The antibody Fv in this study covers a largely helical face of a Streptomyces acyl carrier protein. Hydrophobic side chains make up much of this surface, with an acidic stretch running alongside and a loop at its edge.

Target: MTTDPTAMRILAEITAMLVQTVGDEFLLAEEVTFDTTFNEDLALESIEFVALAELLRQRYGAAADLISFLAEKDMEEILALTVGDLVAHISGTPVSAPAA

Starting Fv: VH: QVQLLESGGKLVKPGGSLRLSCAASGFTDSPRAMIWIRQAPGKGLEWISYISKTGDTTIYADSLMGRFTISRDNAKNSLYLQMNSLRTEDTAVYYCARQEVYINDEGALAFPLEHWGQGTLVTVSS VL: DIVMTQSPLSLPVTPGEPASISCRSSQSLLFMGGNDLLEWYLQKPGQSPQLLIYLASNRFSGVPDRFSGSGSGTDFTLKISRVEAEDAGVYYCMQSVQIQNTFGGGTKVEIK

The two are predicted to dock like this:
């Protein structure tokens, strides 16, 4: 729901990570937006989810740990989780770039 | 060391009301979603209600016909079930359970009922 | 609602022999495209249920390796390779792919 330039950049970066893990064929069916859900729209397999988690860690650092992010949520929250929720999580973590 | 302990089960007449409690102790992490499950004598397990960790979302089995209300008080580490218009078929042992969120090394998500209380018996009889 | 159907209802077993319990769901239990959210619980006499298996085949911590789960989609199996006396009780499968969990009807394992 935000037009914030930082949020838009993170969305574009996550979209690129998704293409890297699931392939271009996914994007031919539907554009990734802030409202795109992980469970129903993306339906990532476990190995794809782990690959995404590693890409996120490499780009945004340990403070944006996807495993820790999900571990704090109830099942209902995970079922309804959107790409926008992930973007908000990433933009709400410390702004310092992680050291590689 | 972690424990869930139900209380409040007793004999109640049909049409009566009863409030069950479930006290959580020993858990050092954040609150989790909680579930009430019941088991009629000699019968199987029946999921009856869910409450989210904040209490903002509640879900009920359709078979309850709106007669039960789940609630929680996280400051007291307590879960409640208010039961109204009780019927003989509500006779059961009532368990509370805590739903966990597992994420394994392969990224698989699971929502098991790892922790259960000992149960409290509700008898609805004339 | 997802209906979970277990068989058999009762399973008398001689100690040391294998046991096999079937669970069938009315619809797929696949979650996020990858894993089946199917669990097995054991309720020993006079006790509350305890978790044995999650994700169809993952043993919970402390569960002996004589217990194994298998299956996918809608058809699942719990096997006990050599039944011991402490394995007596009622076994339930449960789907956790929906917030409203549903249980199978239970399989009572009795030691002959």
């Amino acid at each position: 729901m935000t037009t914030d330039p930082t949020a838009m950049r993170i969305l574009a970066e996550i979209t690129a990570m998704l293409v890297q893990t699931v392939g271009d064929e996914f994007l031919l069916a539907e554009e990734v937006t802030f409202d795109t859900t992980f469970n129903e729209d993306l339906a990532l397999e476990s190995i794809e989810f782990v690959a995404l988690a590693e890409l996120l860690r490499q780009r945004y650092g340990a403070a944006a740990d996807l495993i820790s992010f999900l571990a704090e949520k109830d099942m209902e929250e995970i079922l309804a989780l959107t790409v926008g929720d992930l973007v908000a999580h990433i933009s709400g973590t410390p702004v310092s770039a992680p050291a590689a | 060391q972690v424990q869930l302990l139900e209380s409040g089960g007793k004999l109640v007449k049909p049409g009566g009301s009863l409030r069950l409690s479930c006290a959580a102790s020993g858990f050092t992490d954040s609150p989790r979603a909680m579930i009430w499950i019941r088991q009629a004598p000699g019968k199987g397990l029946e999921w009856i209600s869910y409450i989210s960790k904040t209490g903002d979302t509640t879900i009920y089995a359709d078979s309850l016909m709106g007669r039960f209300t789940i609630s929680r008080d996280n400051a007291k580490n307590s879960l409640y079930l208010q039961m109204n218009s009780l019927r003989t078929e509500d006779t059961a042992v009532y368990y509370c359970a805590r739903q966990e969120v597992y994420i394994n090394d392969e990224g698989a998500l699971a929502f098991p009922l790892e922790h259960w209380g000992q149960g409290t018996l509700v008898t609805v009889s004339s | 609602d997802i209906v979970m159907t277990q068989s058999p209802l009762s399973l008398p077993v001689t100690p040391g022999e294998p046991a096999s319990i079937s669970c069938r769901s009315s619809q797929s239990l696949l979650f996020m495209g990858g894993n089946d959210l199917l669990e097995w619980y054991l309720q020993k006499p006079g006790q509350s249920p305890q978790l044995l298996i999650y994700l169809a085949s993952n043993r919970f911590s402390g569960v002996p390796d004589r217990f194994s789960g298998s299956g996918s989609g809608t058809d699942f199996t719990l096997k006990i390779s050599r039944v011991e006396a402490e394995d007596a009780g009622v076994y339930y499968c449960m789907q956790s792919v929906q917030i409203q969990n549903t249980f199978g009807g239970g399989t009572k394992v009795e030691i002959k």

All structures here are computed, and each change in binding reflects how a model rates the predicted interface, with nothing measured. Numbering runs sequentially along each chain and follows no antibody scheme. Binder residues are marked heavy or light, and unmarked residues belong to the target. Each mutant is built on and compared with the reference, the best design so far, initially the starting Fv.

## Mutant 1: heavy 33 and 101

The backbone of heavy Ala33 hydrogen-bonds to Asp74, while heavy Val101 grazes Leu70, Lys73 and Ile78. What does heavy A33D + V101F do?

Result: a large predicted loss. The mutant cannot be placed with confidence, so its contacts are unknown. An aspartate beside Asp74 could be repelled, or the phenyl ring could crowd the interface.

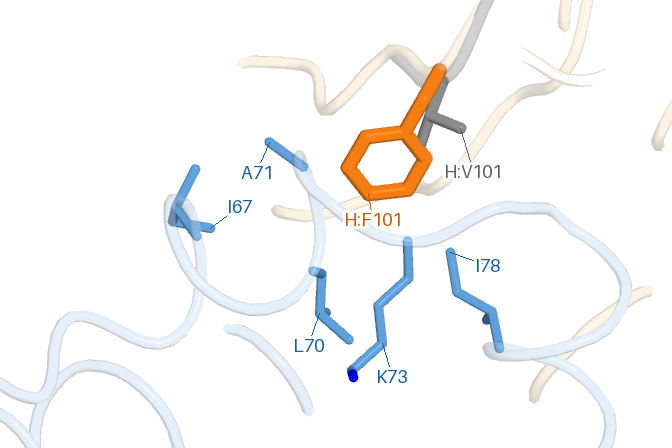
Heavy V101F laid onto the reference pose near Leu70, Lys73 and Ile78, with the old side chain gray, the new one orange and target residues blue. Only one of the repeated predictions is pictured each time, with dashes for its possible hydrogen bonds; the text goes by what most predictions agree on, which may be fewer bonds.

## Mutant 2: heavy 107 and light 32

Heavy Gly107 lightly brushes Ser46, Phe49 and Val50, and light Met32 rests on Phe38 and Asn39. How does heavy G107S + light M32T fare?

Result: the pair is predicted to be neutral, and the reference stays. Heavy Ser107 meets Phe49, while light Thr32 hydrogen-bonds to Asn39 and contacts Ala43. These gains may just offset the lost packing on Phe38.

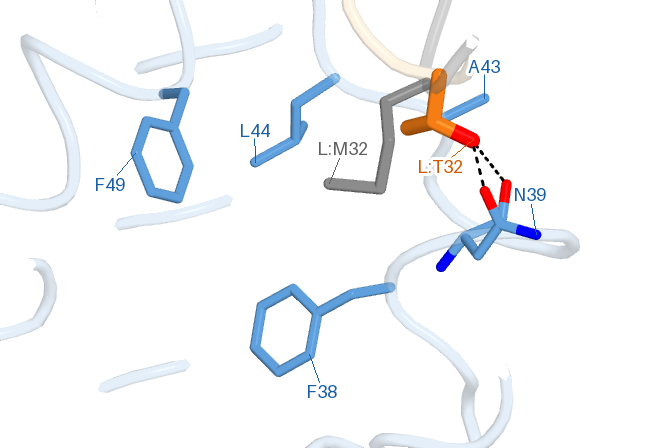
Light M32T with Phe38, Asn39 and Ala43.

## Mutant 3: heavy 33 and 111

Heavy Phe111 lies against Met75 and Ile78, and heavy Ala33 bonds to Asp74. What comes of heavy A33G + F111L?

Result: predicted binding is weaker, and no reliable pose emerges. Glycine may loosen the backbone that holds Asp74, or leucine may cover the hydrophobic pair less well.

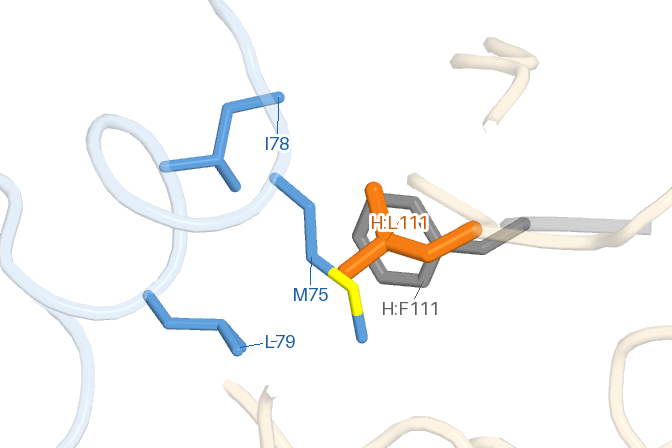
Heavy F111L with Met75, Ile78 and Leu79.

## Mutant 4: heavy 109 and light 31

Heavy Leu109 sits against Ile78, and light Phe31 against Leu79. What happens with heavy L109I + light F31L?

Result: a predicted gain, making this the new reference. Both side chains keep their partners, and heavy Gln99 now reaches Met75. The new shapes may let the loops settle closer, though neither replacement can be credited alone.

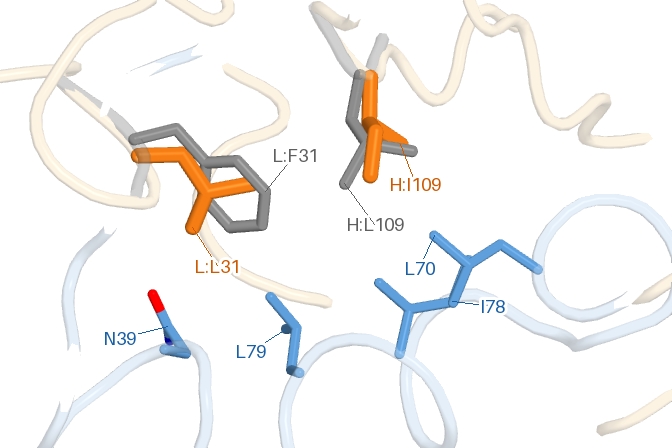
Heavy L109I + light F31L with Ile78 and Leu79.

## Mutant 5: light 31 and 98

Light Leu31 contacts Leu79, while light Gln98 only skims Met75. What is the effect of light L31I + Q98N?

Result: the mutant is predicted to bind worse. Light Ile31 leaves Leu79 and just grazes Asn39, while light Asn98 still skims Met75. Isoleucine branches closer to the backbone and may fit poorly here, but the second replacement could contribute.

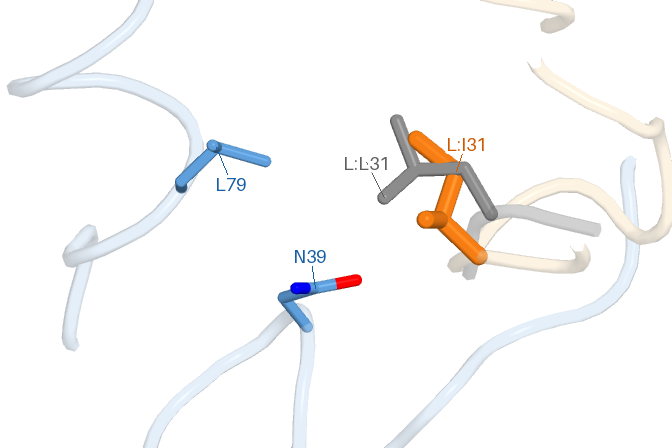
Light L31I with Asn39 and Leu79.

## Mutant 6: light 32

In the current reference, light Met32 leans on Asn39 and forms backbone hydrogen bonds with Leu44 and Glu45. Does light M32V change anything?

Result: predicted binding is essentially unchanged, so methionine stays. Valine keeps the Asn39 contact, and although the old backbone bonds go, light Gly33 gains one with Ser46. The loop seems able to adjust to a shorter side chain.

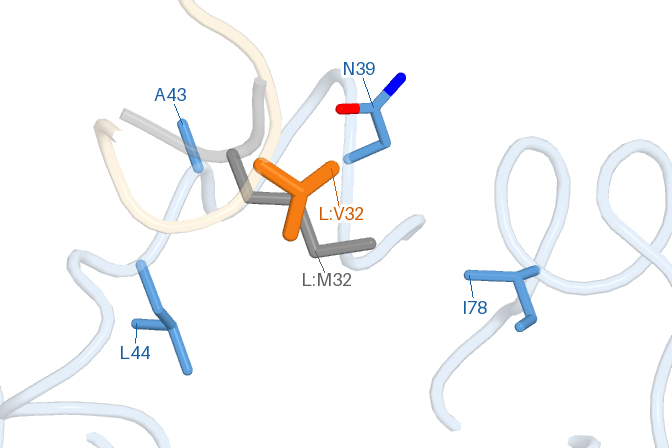
Light M32V with Asn39, Ala43 and Leu44.

## Mutant 7: heavy 107 and light 99

Heavy Gly107 hardly reaches Ser46 and Val50, while light Ile99 contacts Met75, Glu76 and Leu79. Where does heavy G107W + light I99V lead?

Result: predicted binding is stronger, and both replacements enter the reference. Heavy Trp107 spreads over Ser46, Phe49, Val50, Ala53, Leu66, Ile67 and Leu70. Light Val99 gives up Leu79, while heavy Ala33 gains packing on Asp74 and light Gly33 a backbone bond to Leu44. Covering the hydrophobic patch between helices is the likeliest explanation, though it is not tested separately.

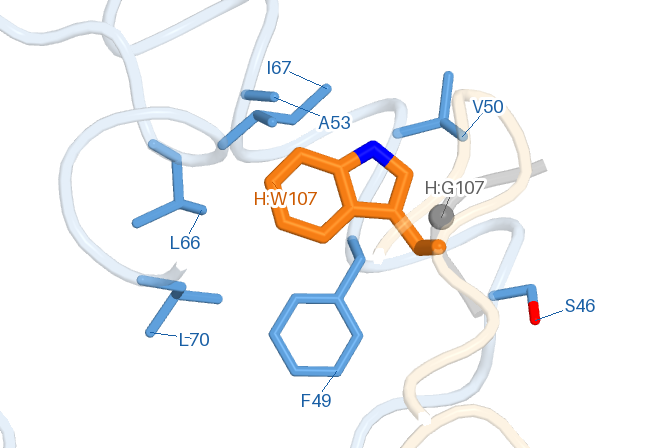
Heavy G107W with Phe49, Val50, Ala53, Leu66, Ile67 and Leu70.

## Mutant 8: heavy 52 and 111

Heavy Ser52 makes faint contact with Asp74 and Glu76, and heavy Phe111 covers Met75 and Ile78. What follows from heavy S52T + F111K?

Result: the mutant is predicted to bind much worse and has no trustworthy pose. Burying lysine's charge against hydrophobic residues is probably costly, although threonine's extra methyl could also interfere.

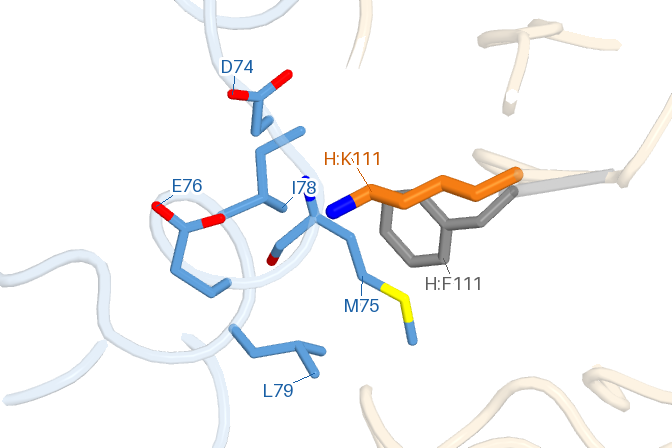
Heavy F111K laid onto the reference pose near Met75 and Ile78.

## Mutant 9: heavy 107

Heavy Trp107 spans Ser46 and the patch from Phe49 to Leu70. How does heavy W107F compare?

Result: this replacement is predicted to be beneficial and joins the reference. Phenylalanine keeps the hydrophobic partners and drops Ser46. Elsewhere, heavy Ala33 stops packing on Asp74, and light Leu31 on Leu79. Contacts alone do not explain the gain, but the smaller, wholly nonpolar ring may fit more comfortably.

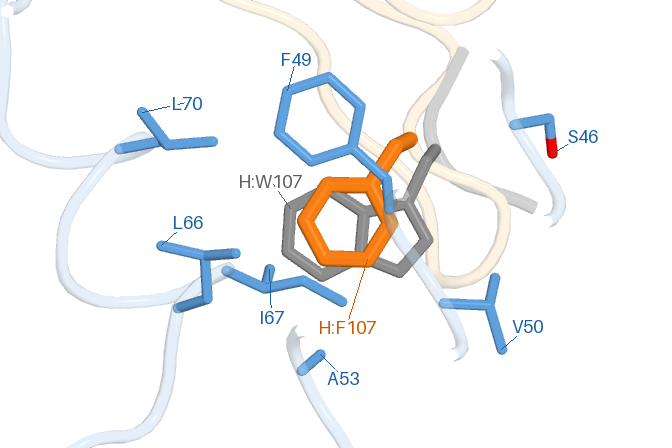
Heavy W107F with Ser46, Phe49, Val50, Leu66, Ile67 and Leu70.

## Mutant 10: heavy 103

Heavy Ile103 nestles against Ile67, Leu70 and Ala71. What does trimming it with heavy I103V do?

Result: the replacement is predicted to be neutral and is not kept. Valine reaches the same residues, suggesting that isoleucine's extra carbon adds little.

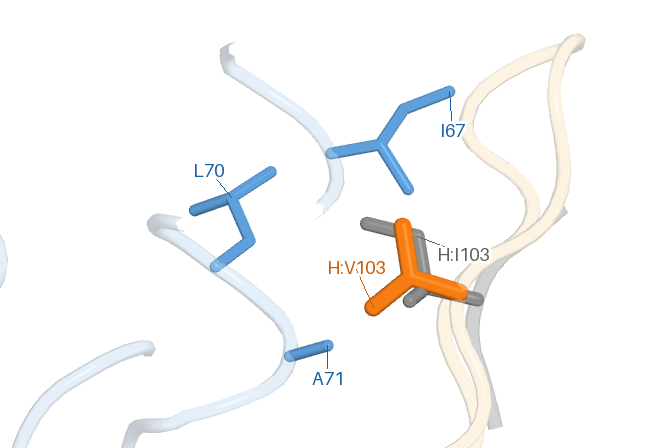
Heavy I103V with Ile67, Leu70 and Ala71.

## Mutant 11: heavy 50

Heavy Tyr50 rests on Glu76 and hydrogen-bonds to both its side chain and its backbone. How does heavy Y50N fare?

Result: a predicted loss. Asparagine makes no stable contact with the target, probably because it is too short. Heavy Val101 gains packing on Asp74, but heavy Ala33 loses its bond there and light Val99 leaves Met75.

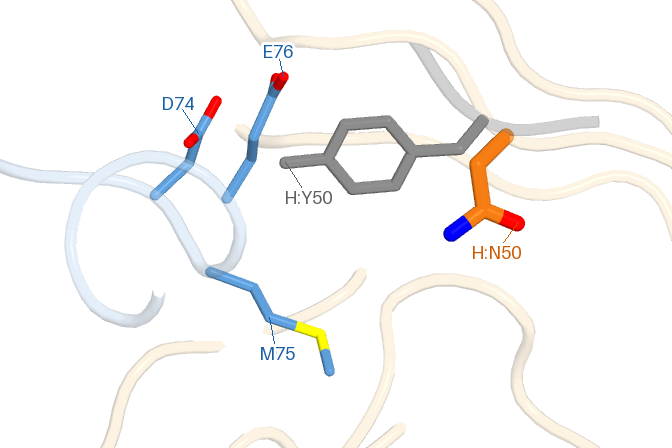
Heavy Y50N with Asp74, Met75 and Glu76.

## Mutant 12: heavy 50 and 111

Heavy Tyr50 holds Glu76, and heavy Phe111 lies over Met75 and Ile78. What about heavy Y50W + F111L?

Result: predicted binding is far weaker. Heavy Leu111 keeps its partners, while heavy Trp50 presses on Asp74 and Glu76 without tyrosine's hydrogen bonds. Heavy Ala33 loses its bond to Asp74, and heavy Lys53 trades its Glu72 bond and Asp74 packing for a salt bridge to Glu77. Disruption of this polar network is a plausible cause, though leucine may share the cost.

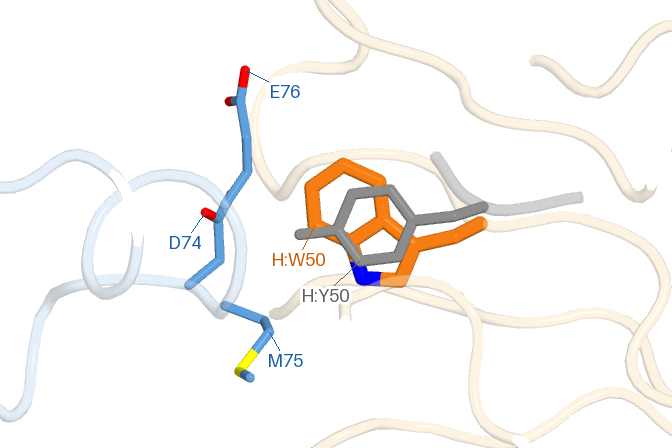
Heavy Y50W with Asp74, Met75 and Glu76.

## Mutant 13: light 96

Light Ser96 is only just in contact with Met75. What does the larger side chain of light S96Y bring?

Result: the replacement is predicted to be deleterious. Tyrosine merely brushes Met75 and Leu79. Heavy Ala33, heavy Tyr50 and heavy Phe111 all gain packing, so the contacts leave the loss unexplained.

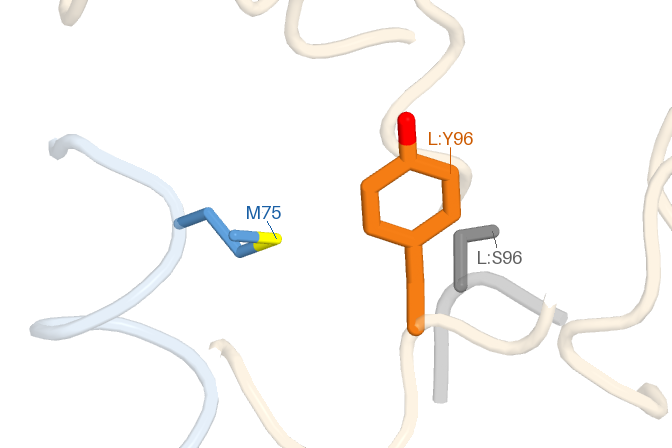
Light S96Y with Met75.

## Mutant 14: heavy 50 and light 33

Heavy Tyr50 bonds to Glu76, and light Gly33 pairs with the backbones of Leu44 and Ser46. What happens with heavy Y50L + light G33S?

Result: the predicted loss is large. Heavy Leu50 scarcely reaches Glu76 and has no hydroxyl to offer it. Light Ser33 keeps the Leu44 bond and packs against Ser46 and Phe49, but the Ser46 bond disappears, as do light Met32's Phe38 contact and Asn39 bond. Weakening separate parts of the interface together may account for the size of the drop.

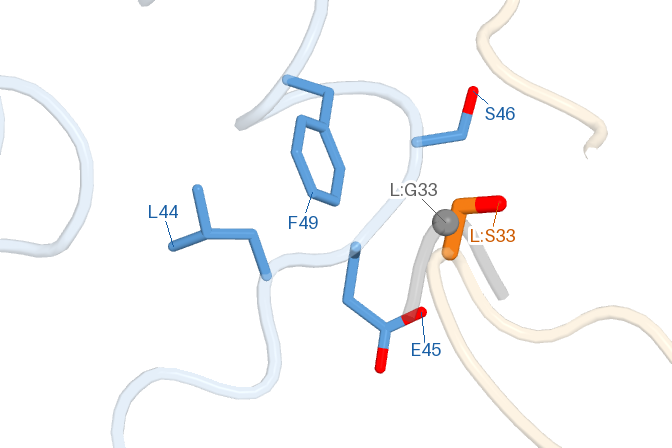
Light G33S with Leu44, Ser46 and Phe49.

## Mutant 15: heavy 53 and light 97

Heavy Lys53 hydrogen-bonds to the Glu72 backbone and both packs against and bonds to Asp74. Light Val97 skims Met75 and Leu79. How does heavy K53W + light V97T compare?

Result: the mutant is predicted to bind worse. Heavy Trp53 keeps Asp74 but loses Glu72, while light Thr97 remains peripheral. Light Met32 also loses its Asn39 bond, and light Val99 its Met75 contact. Removing a positive charge beside the acidic stretch may be responsible, though either replacement could matter.

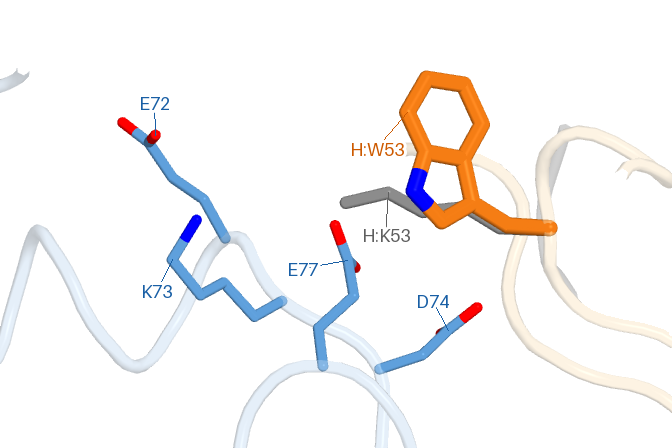
Heavy K53W with Glu72, Asp74 and Glu77.

## Mutant 16: heavy 33 and 109

Heavy Ala33 bonds to Asp74, and heavy Ile109 now only grazes Leu70. What do the rings of heavy A33Y + I109F do?

Result: predicted binding is weaker. Heavy Tyr33 packs against Asp74 and Met75 without the backbone bond, and heavy Phe109 reaches Phe49, Leu70 and Ile78. Meanwhile, heavy Tyr50 loses its bond to the Glu76 side chain, heavy Thr57 leaves Glu76, and heavy Gln99 leaves Met75. The added bulk seems to displace useful contacts.

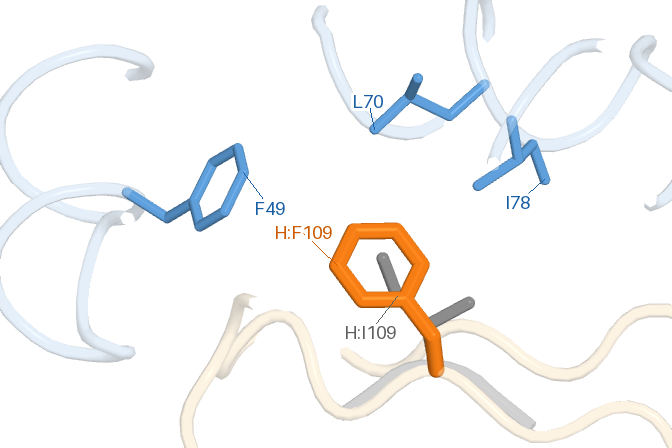
Heavy I109F with Phe49, Leu70 and Ile78.

## Mutant 17: heavy 52 and 103

Heavy Ser52 brushes Asp74 and Glu76, while heavy Ile103 contacts Ile67, Leu70 and Ala71. What is the effect of heavy S52A + I103W?

Result: the pair is predicted to be strongly deleterious. Heavy Ala52 makes the same faint contacts, and heavy Trp103 keeps Ile67 and Ala71 but misses Leu70. Tryptophan may be too bulky here, although losing the serine hydroxyl could also count.

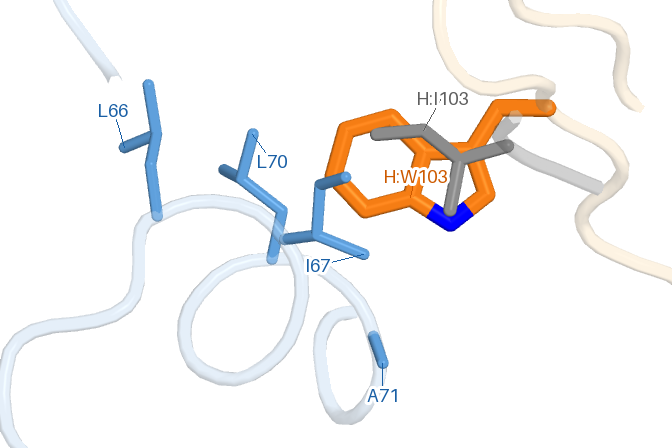
Heavy I103W with Ile67, Leu70 and Ala71.

## What this target favors

The best design is mutant 9, which carries heavy G107F + L109I and light F31L + I99V. It has a confidently modelled interface and is predicted to bind far better than the starting Fv.

Final Fv: VH: QVQLLESGGKLVKPGGSLRLSCAASGFTDSPRAMIWIRQAPGKGLEWISYISKTGDTTIYADSLMGRFTISRDNAKNSLYLQMNSLRTEDTAVYYCARQEVYINDEFAIAFPLEHWGQGTLVTVSS VL: DIVMTQSPLSLPVTPGEPASISCRSSQSLLLMGGNDLLEWYLQKPGQSPQLLIYLASNRFSGVPDRFSGSGSGTDFTLKISRVEAEDAGVYYCMQSVQVQNTFGGGTKVEIK

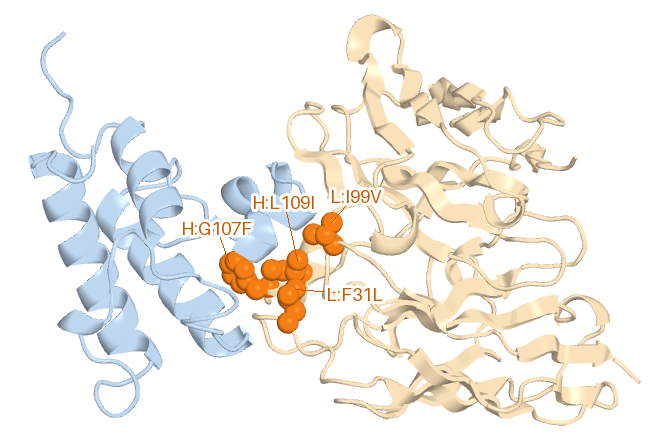
The final complex, with the target pale blue, the binder pale orange and side chains that differ from the start as orange spheres.

The predictions favor an aromatic ring at heavy 107 over Phe49, Val50, Ala53, Leu66, Ile67 and Leu70, with phenylalanine ahead of tryptophan. Next to it, heavy 103 suits a compact branched side chain, either isoleucine or valine. Heavy Phe111 on Met75 and Ile78 appears worth keeping, though it was only ever replaced alongside another residue.

Along the acidic stretch, the predictions favor hydrogen-bonding partners with the reach to engage it. The clearest is heavy Tyr50 on Glu76, supported by heavy Lys53 at Glu72 and Asp74 and by a small heavy Ala33 whose backbone bonds to Asp74. At the loop edge, light 32 tolerates methionine, threonine or valine, while light Gly33 supplies backbone bonds to Leu44 and Ser46.

The models argue against giving up the Glu76 hydrogen bonds or placing tyrosine at light 96. Paired replacements also caution against charge at heavy 33 or 111 and against large rings at heavy 33, 101 or 103. Extra bulk is favored where it covers open hydrophobic surface and leaves the polar network intact.